The target is a hydrogenase maturation protease from Pseudomonadota.

Target sequence: MPHAPCLIFAVGNESRGDDALGPLLLREIARRLEAGAASDRYELIEDFQLQVENVLDMAERQLVLFIDAGHGTPAPFNFYRPQPQAIGHSTHALPPEALLPVFEQVLHRPPPPAYVLCIRGERFELGEEVSPQARRHYEAALAFTERLLANATVESWDALAGMP

Starting minibinder sequence: MIRKREFEEFRIDPDRTLPEPFSFTTKSGREISLDDPGARLISIRIVHDEERDLYLVTITIEDEDGEEIDFPLSDEEELEEFLEEILR

All structures and outcomes here come from computed predictions of how the two proteins fit together, not from measurements.

The first variant, carrying binder mutations p.Arg3Leu and p.Phe7Tyr, is predicted to bind about as well as the starting design, which remains the parent. In the binder's N-terminal loop, Leu3 keeps the backbone hydrogen bonds to target Leu44 and Glu46, which need no particular side chain. Tyr7 adds a hydrogen bond to target Asp57, without evident net benefit.

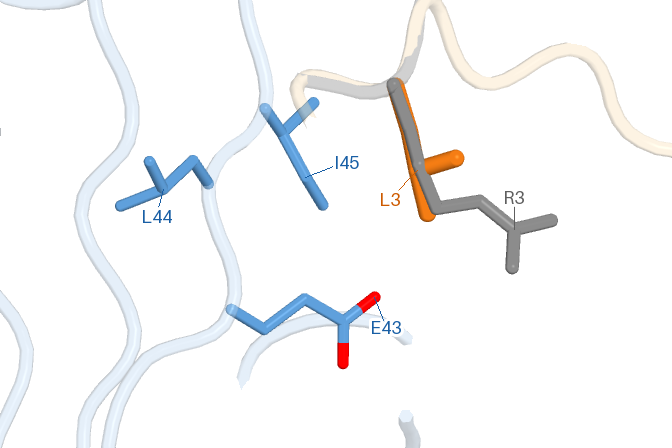
Binder p.Arg3Leu, with the old side chain gray, the new one orange, and target Glu43, Leu44 and Ile45 blue. Throughout, dashed lines are the polar contacts of just the one model drawn; the text counts only contacts that most of the models share.

With p.Val47Leu and p.Leu56Lys, predicted binding is far worse. Both original strand residues lie against the target, binder Val47 on its Glu53 and Leu56, and binder Leu56 on its Val52, Glu53 and Val106. No reliable complex emerges, but a charged lysine between two valines is a plausible cause.

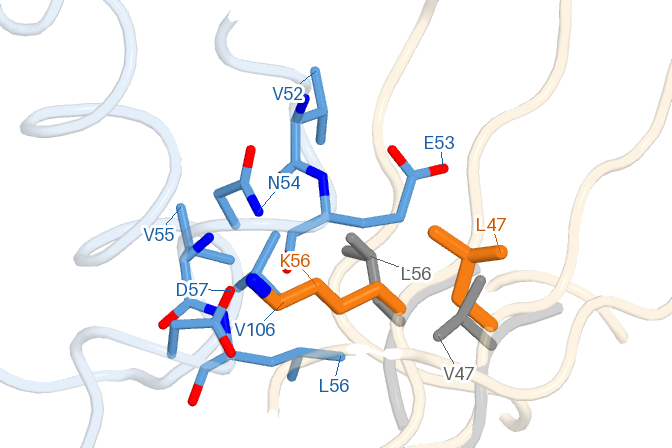
Binder p.Leu56Lys and p.Val47Leu overlaid on the parent's pose, near target Val52, Glu53, Leu56 and Val106.

Combining p.Arg3Ile, p.Phe7Leu and p.Arg45Asn gives a variant predicted to bind worse. Its placement is uncertain, but neutral asparagine cannot reproduce the salt bridge from Arg45, on a binder strand, to Glu53, on a target helix.

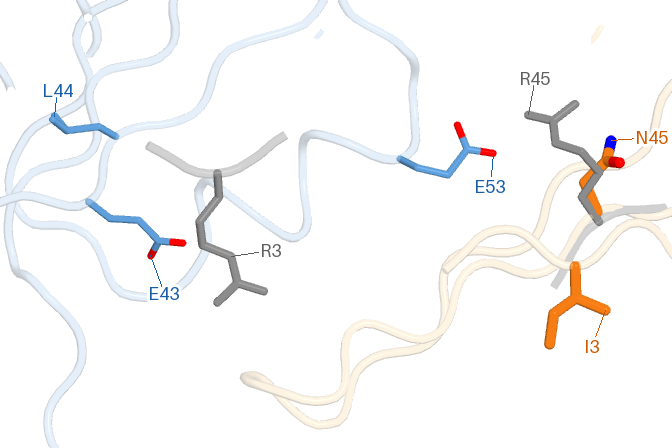
Binder p.Arg3Ile and p.Arg45Asn overlaid on the parent's pose, near target Glu43, Leu44 and Glu53.

A variant with p.Arg45Ile and p.Arg52Glu is predicted to bind far worse. Glutamate might relieve the repulsion between binder loop residue Arg52 and target Arg61, but isoleucine gives up the bridge to target Glu53. Without a dependable structure, either mutation could be responsible.

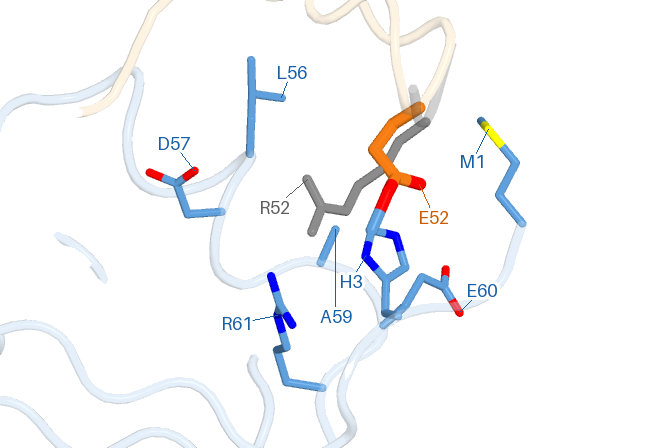
Binder p.Arg52Glu near target His3, Asp57, Glu60 and Arg61.

Pairing p.Met1Trp with p.Arg45Tyr makes predicted binding worse. Binder Met1 originally rests on target Ala30, Leu33, Ser39 and Leu44. Where the new rings sit is unclear, though target Glu53 again loses its charged partner.

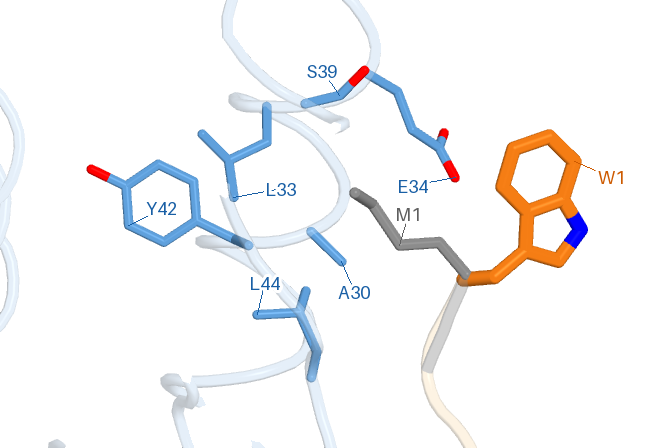
Binder p.Met1Trp near target Ala30, Leu33, Ser39 and Leu44.

The variant with p.Arg52Lys and p.Phe71Tyr is predicted to bind far better and becomes the parent. Like the arginine, Lys52 touches target His3 and lies near Arg61, but it also hydrogen-bonds to the backbone of target Leu56, Asp57 and Ala59. Its compact charged tip probably suits the carbonyls at this helix end. Tyr71 makes no consistent target contact, so lysine is the likelier contributor, though neither is tested alone.

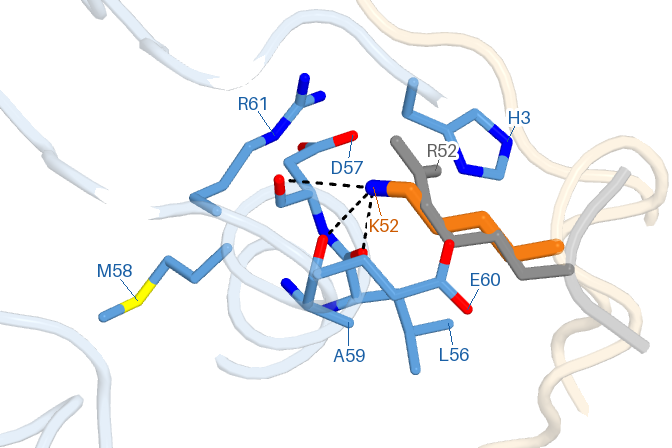
Binder p.Arg52Lys near target His3, Leu56, Asp57, Ala59 and Arg61.

Adding p.Lys4Arg and p.Tyr55Gly yields better predicted binding, and both are carried forward. Where binder Lys4 lay against target Glu46, Arg4 forms a salt bridge with target Asp47. Binder strand position 55 only grazes the target before and after, so contacts say little about any effect of removing its ring.

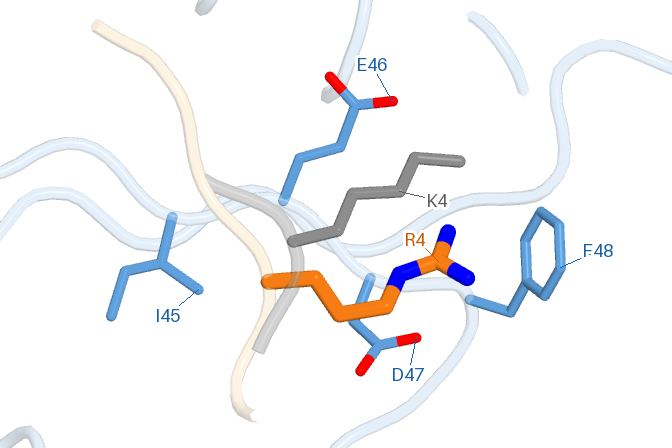
Binder p.Lys4Arg near target Glu46, Asp47 and Phe48.

Against this parent, a variant with p.Arg45Tyr and p.Leu54Phe is predicted to bind far worse. It cannot be placed reliably. Tyrosine lacks the charge to pair with target Glu53, and phenylalanine may crowd the spot where binder Leu54 meets target Leu56 and Leu107.

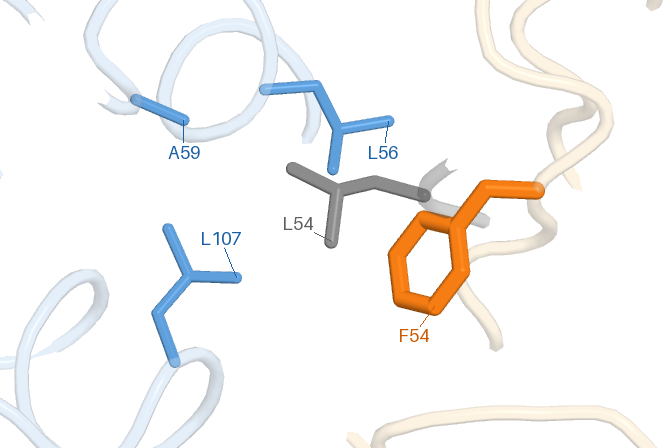
Binder p.Leu54Phe near target Leu56, Ala59 and Leu107.

Introducing p.Arg3Lys and p.Asp70Val leaves predicted binding about the same, so the parent stays. Lys3 retains the salt bridge to target Glu43 but loses the one to Asp57. On a binder strand, Val70 keeps aspartate's contact with target Thr91, reaches Val52 and His92, and pairs with the backbone of Ser90. Gains and losses may cancel.

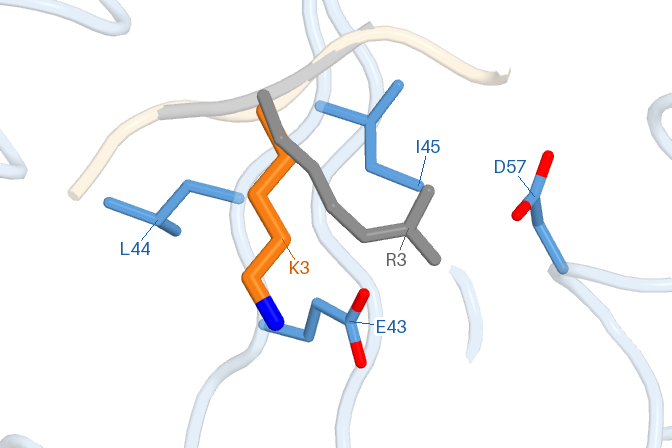
Binder p.Arg3Lys near target Glu43, Leu44, Ile45 and Asp57.

With p.Val47Phe and p.Thr58Arg, the binder is predicted to bind much like the parent, and neither is kept. Phe47 loses valine's contact with target Leu56. Arg58 replaces threonine's hydrogen bond to target Glu53 with a salt bridge, while binder Arg45 loses its own, so the glutamate appears simply to change partners.

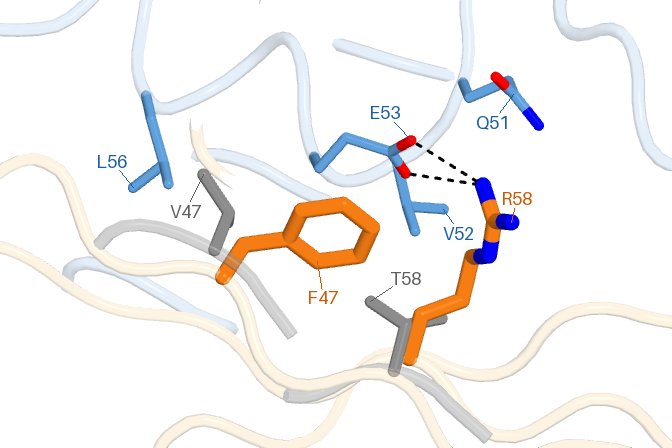
Binder p.Thr58Arg and p.Val47Phe near target Val52, Glu53 and Leu56.

The combination of p.Ile2Val, p.Ser33Ile and p.Asp65Ser is predicted to bind far worse. Binder Ile2 nestles among target Leu26, Arg27, Ala30, Leu44, Ile45 and Glu46, and the shorter valine no longer reaches Ala30 or Ile45. The other mutated positions have no lasting target contact, which suggests that underfilling this largely nonpolar site is costly, although indirect effects remain possible.

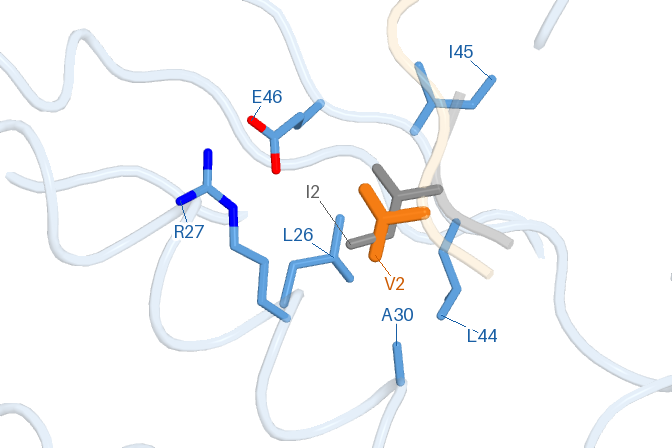
Binder p.Ile2Val near target Leu26, Arg27, Ala30, Leu44 and Ile45.

Together, p.Arg3Lys, p.Leu56Val and p.Asp70Val make little difference to predicted binding, and the parent stands. Lys3 again bridges to target Glu43, and Val70 pairs with the backbone of target Ser90. Binder Val56 trades leucine's contacts with target Val52, Glu53 and Val106 for one with target Leu56, so a smaller hydrophobic residue seems tolerable here.

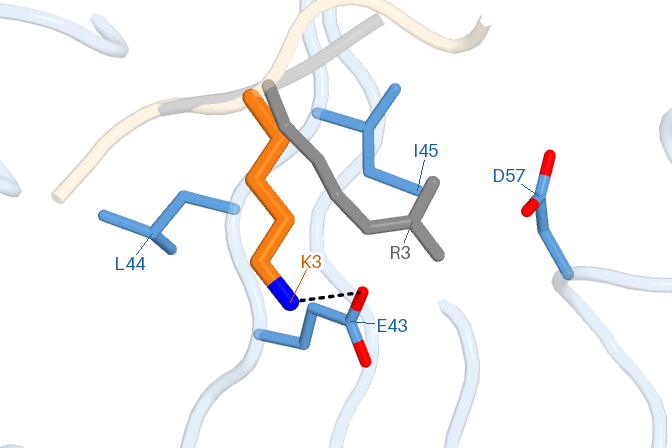
Binder p.Arg3Lys beside target Glu43, Leu44, Ile45 and Asp57.

A variant bearing p.Arg4Tyr, p.Arg5Lys and p.Leu56Pro is predicted to bind far worse. In the parent, Arg4 and Arg5 form salt bridges with target Asp47 and Asp57, respectively. The new arrangement is unresolved, but tyrosine removes one of those charges, and proline, lacking a backbone amide hydrogen, could disrupt the binder's strand.

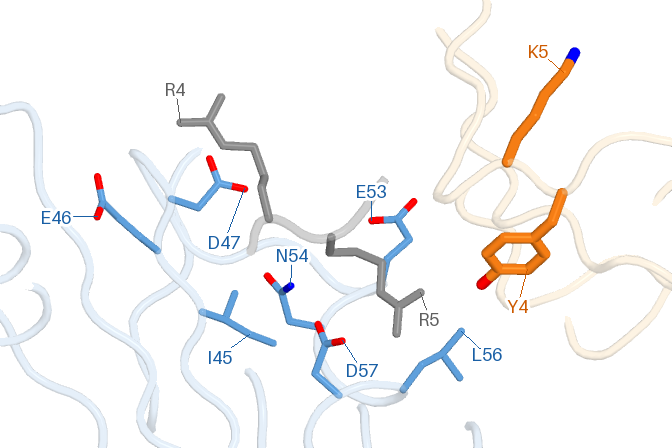
Binder p.Arg5Lys and p.Arg4Tyr overlaid on the parent's pose, near target Ile45, Asp47 and Asp57.

Predicted binding is far worse with p.Arg3Lys, p.Arg30Gly and p.Arg45Trp. Trp45 only brushes target Glu53, where arginine made a salt bridge. That loss is the leading suspect, since Lys3 appears in neutral variants and binder position 30 hardly reaches the target, though glycine might loosen its strand.

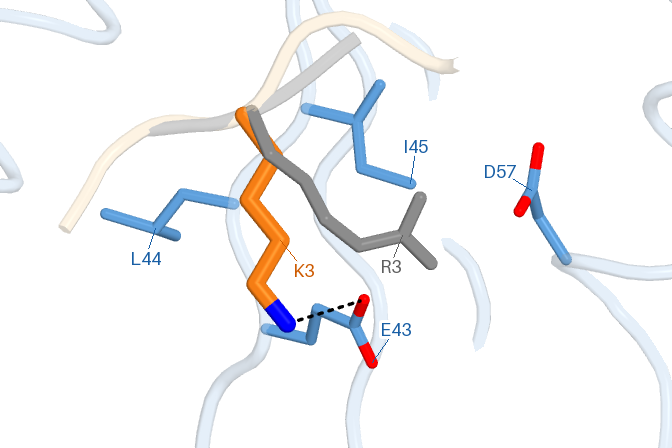
Binder p.Arg3Lys with target Glu43, Leu44, Ile45 and Asp57.

With p.Arg3Gly, p.Arg45Lys and p.Glu67Lys, the binder is predicted to bind worse. Lys45 preserves the bridge to target Glu53. However, Gly3 keeps only its backbone hydrogen bonds, losing the bridges to target Glu43 and Asp57, and Lys67 loses glutamate's contact with target Ser90. Any of the three could contribute.

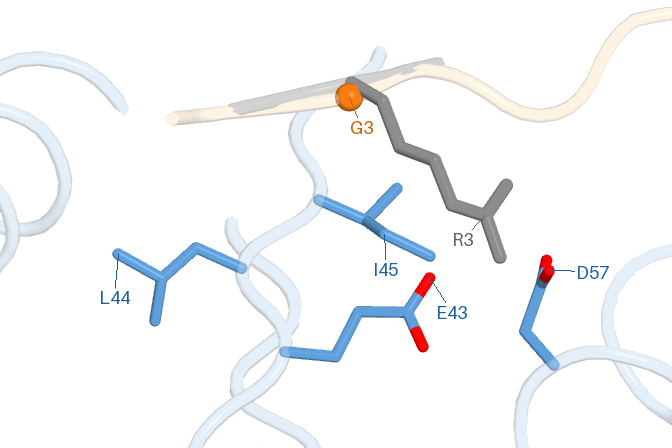
Binder p.Arg3Gly near target Glu43, Leu44, Ile45 and Asp57.

The variant combining p.Ser33Ile, p.Thr58Ile and p.Asp70Val is predicted to bind better and becomes the parent. Ile58 exchanges threonine's hydrogen bond to target Glu53 for packing and stays against Val52. Val70 also reaches target Val52 and pairs with the Ser90 backbone, while binder Ile33 makes no stable contact. A more hydrophobic cover for target Val52 may explain the gain, although Val70 brought no net improvement in earlier combinations.

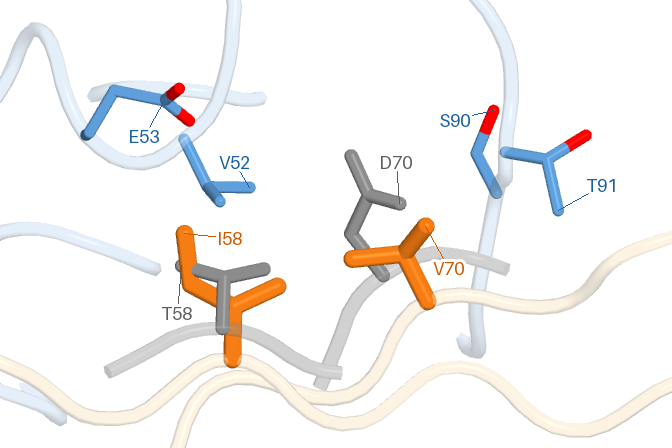
Binder p.Asp70Val and p.Thr58Ile near target Val52, Glu53, Ser90 and Thr91.

Applying p.Arg3Val and p.Ser74Met to this parent gives worse predicted binding. Val3 retains the backbone pairing but loses the salt bridge to target Glu43. In a binder loop, Met74 forfeits serine's hydrogen bonds to target His108 and the backbone of Gln105. Either polar loss could matter.

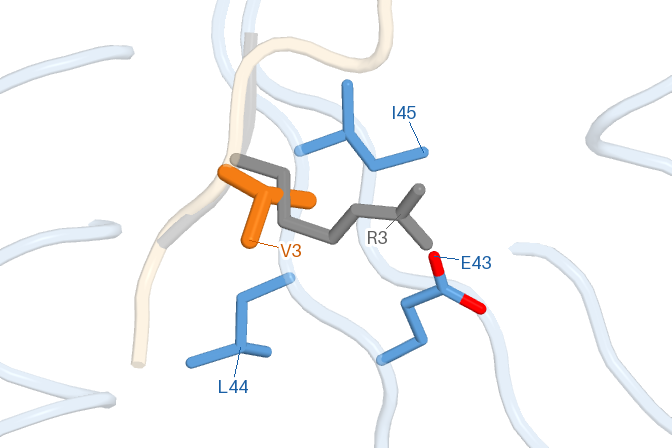
Binder p.Arg3Val near target Glu43, Leu44 and Ile45.

A variant with p.Leu56Gln and p.Ser74Gln is predicted to bind far worse. No trustworthy placement is found. Binder Gln56 would bring a polar amide against target Val52, Leu56 and Val106, where leucine packed, and Gln74 may be too long to reproduce serine's hydrogen bonds.

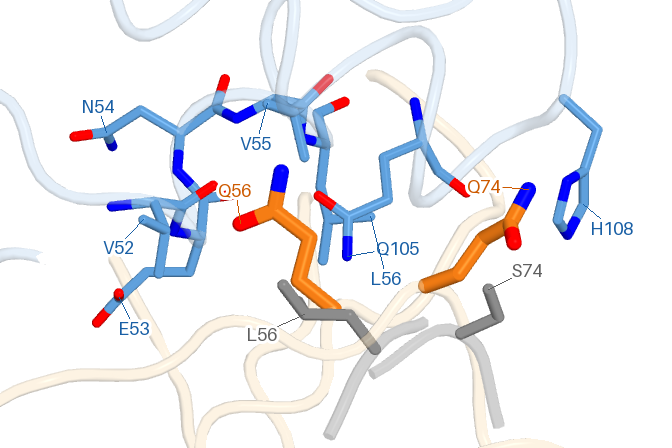
Binder p.Leu56Gln and p.Ser74Gln overlaid on the parent's pose, near target Val52, Leu56, Gln105 and His108.

The best design carries p.Lys4Arg, p.Ser33Ile, p.Arg52Lys, p.Tyr55Gly, p.Thr58Ile, p.Asp70Val and p.Phe71Tyr. It has a confidently modelled interface and is predicted to bind far better than the start.

Final sequence: MIRRREFEEFRIDPDRTLPEPFSFTTKSGREIILDDPGARLISIRIVHDEEKDLGLVIITIEDEDGEEIVYPLSDEEELEEFLEEILR

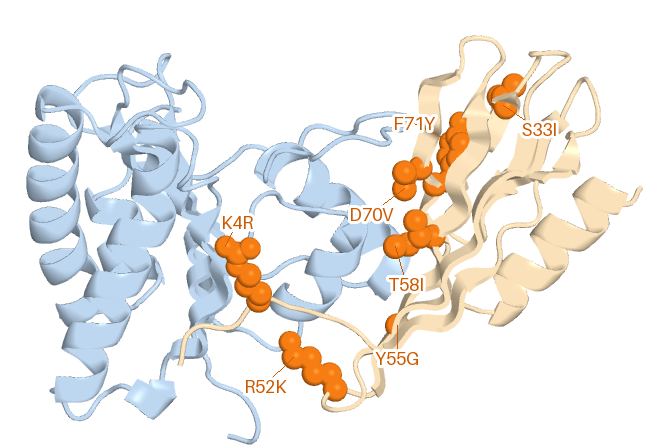
The final complex, with the target pale blue, the binder pale orange, and side chains that differ from the start as orange spheres.

Because the mutations come in groups, the preferences at each position are inferences. Along the target strand from Glu43 to Glu46, the predictions favor a backbone-paired binder N-terminus, with isoleucine filling the site at position 2. Binder Arg3 and Arg5 bridge to target Glu43 and Asp57, although position 3 also tolerates lysine or leucine in some combinations.

Around target Val52, Leu56 and Val106, the predictions favor aliphatic side chains at binder positions 56, 58 and 70. They also favor well-placed polar groups: binder Arg45 facing target Glu53, binder Lys52 reaching the target backbone at Leu56, Asp57 and Ala59, and binder Ser74 meeting target Gln105 and His108. They disfavor an uncharged residue at binder position 45, a charged or polar residue or proline at 56, a shorter side chain at 2, and a longer one at 74.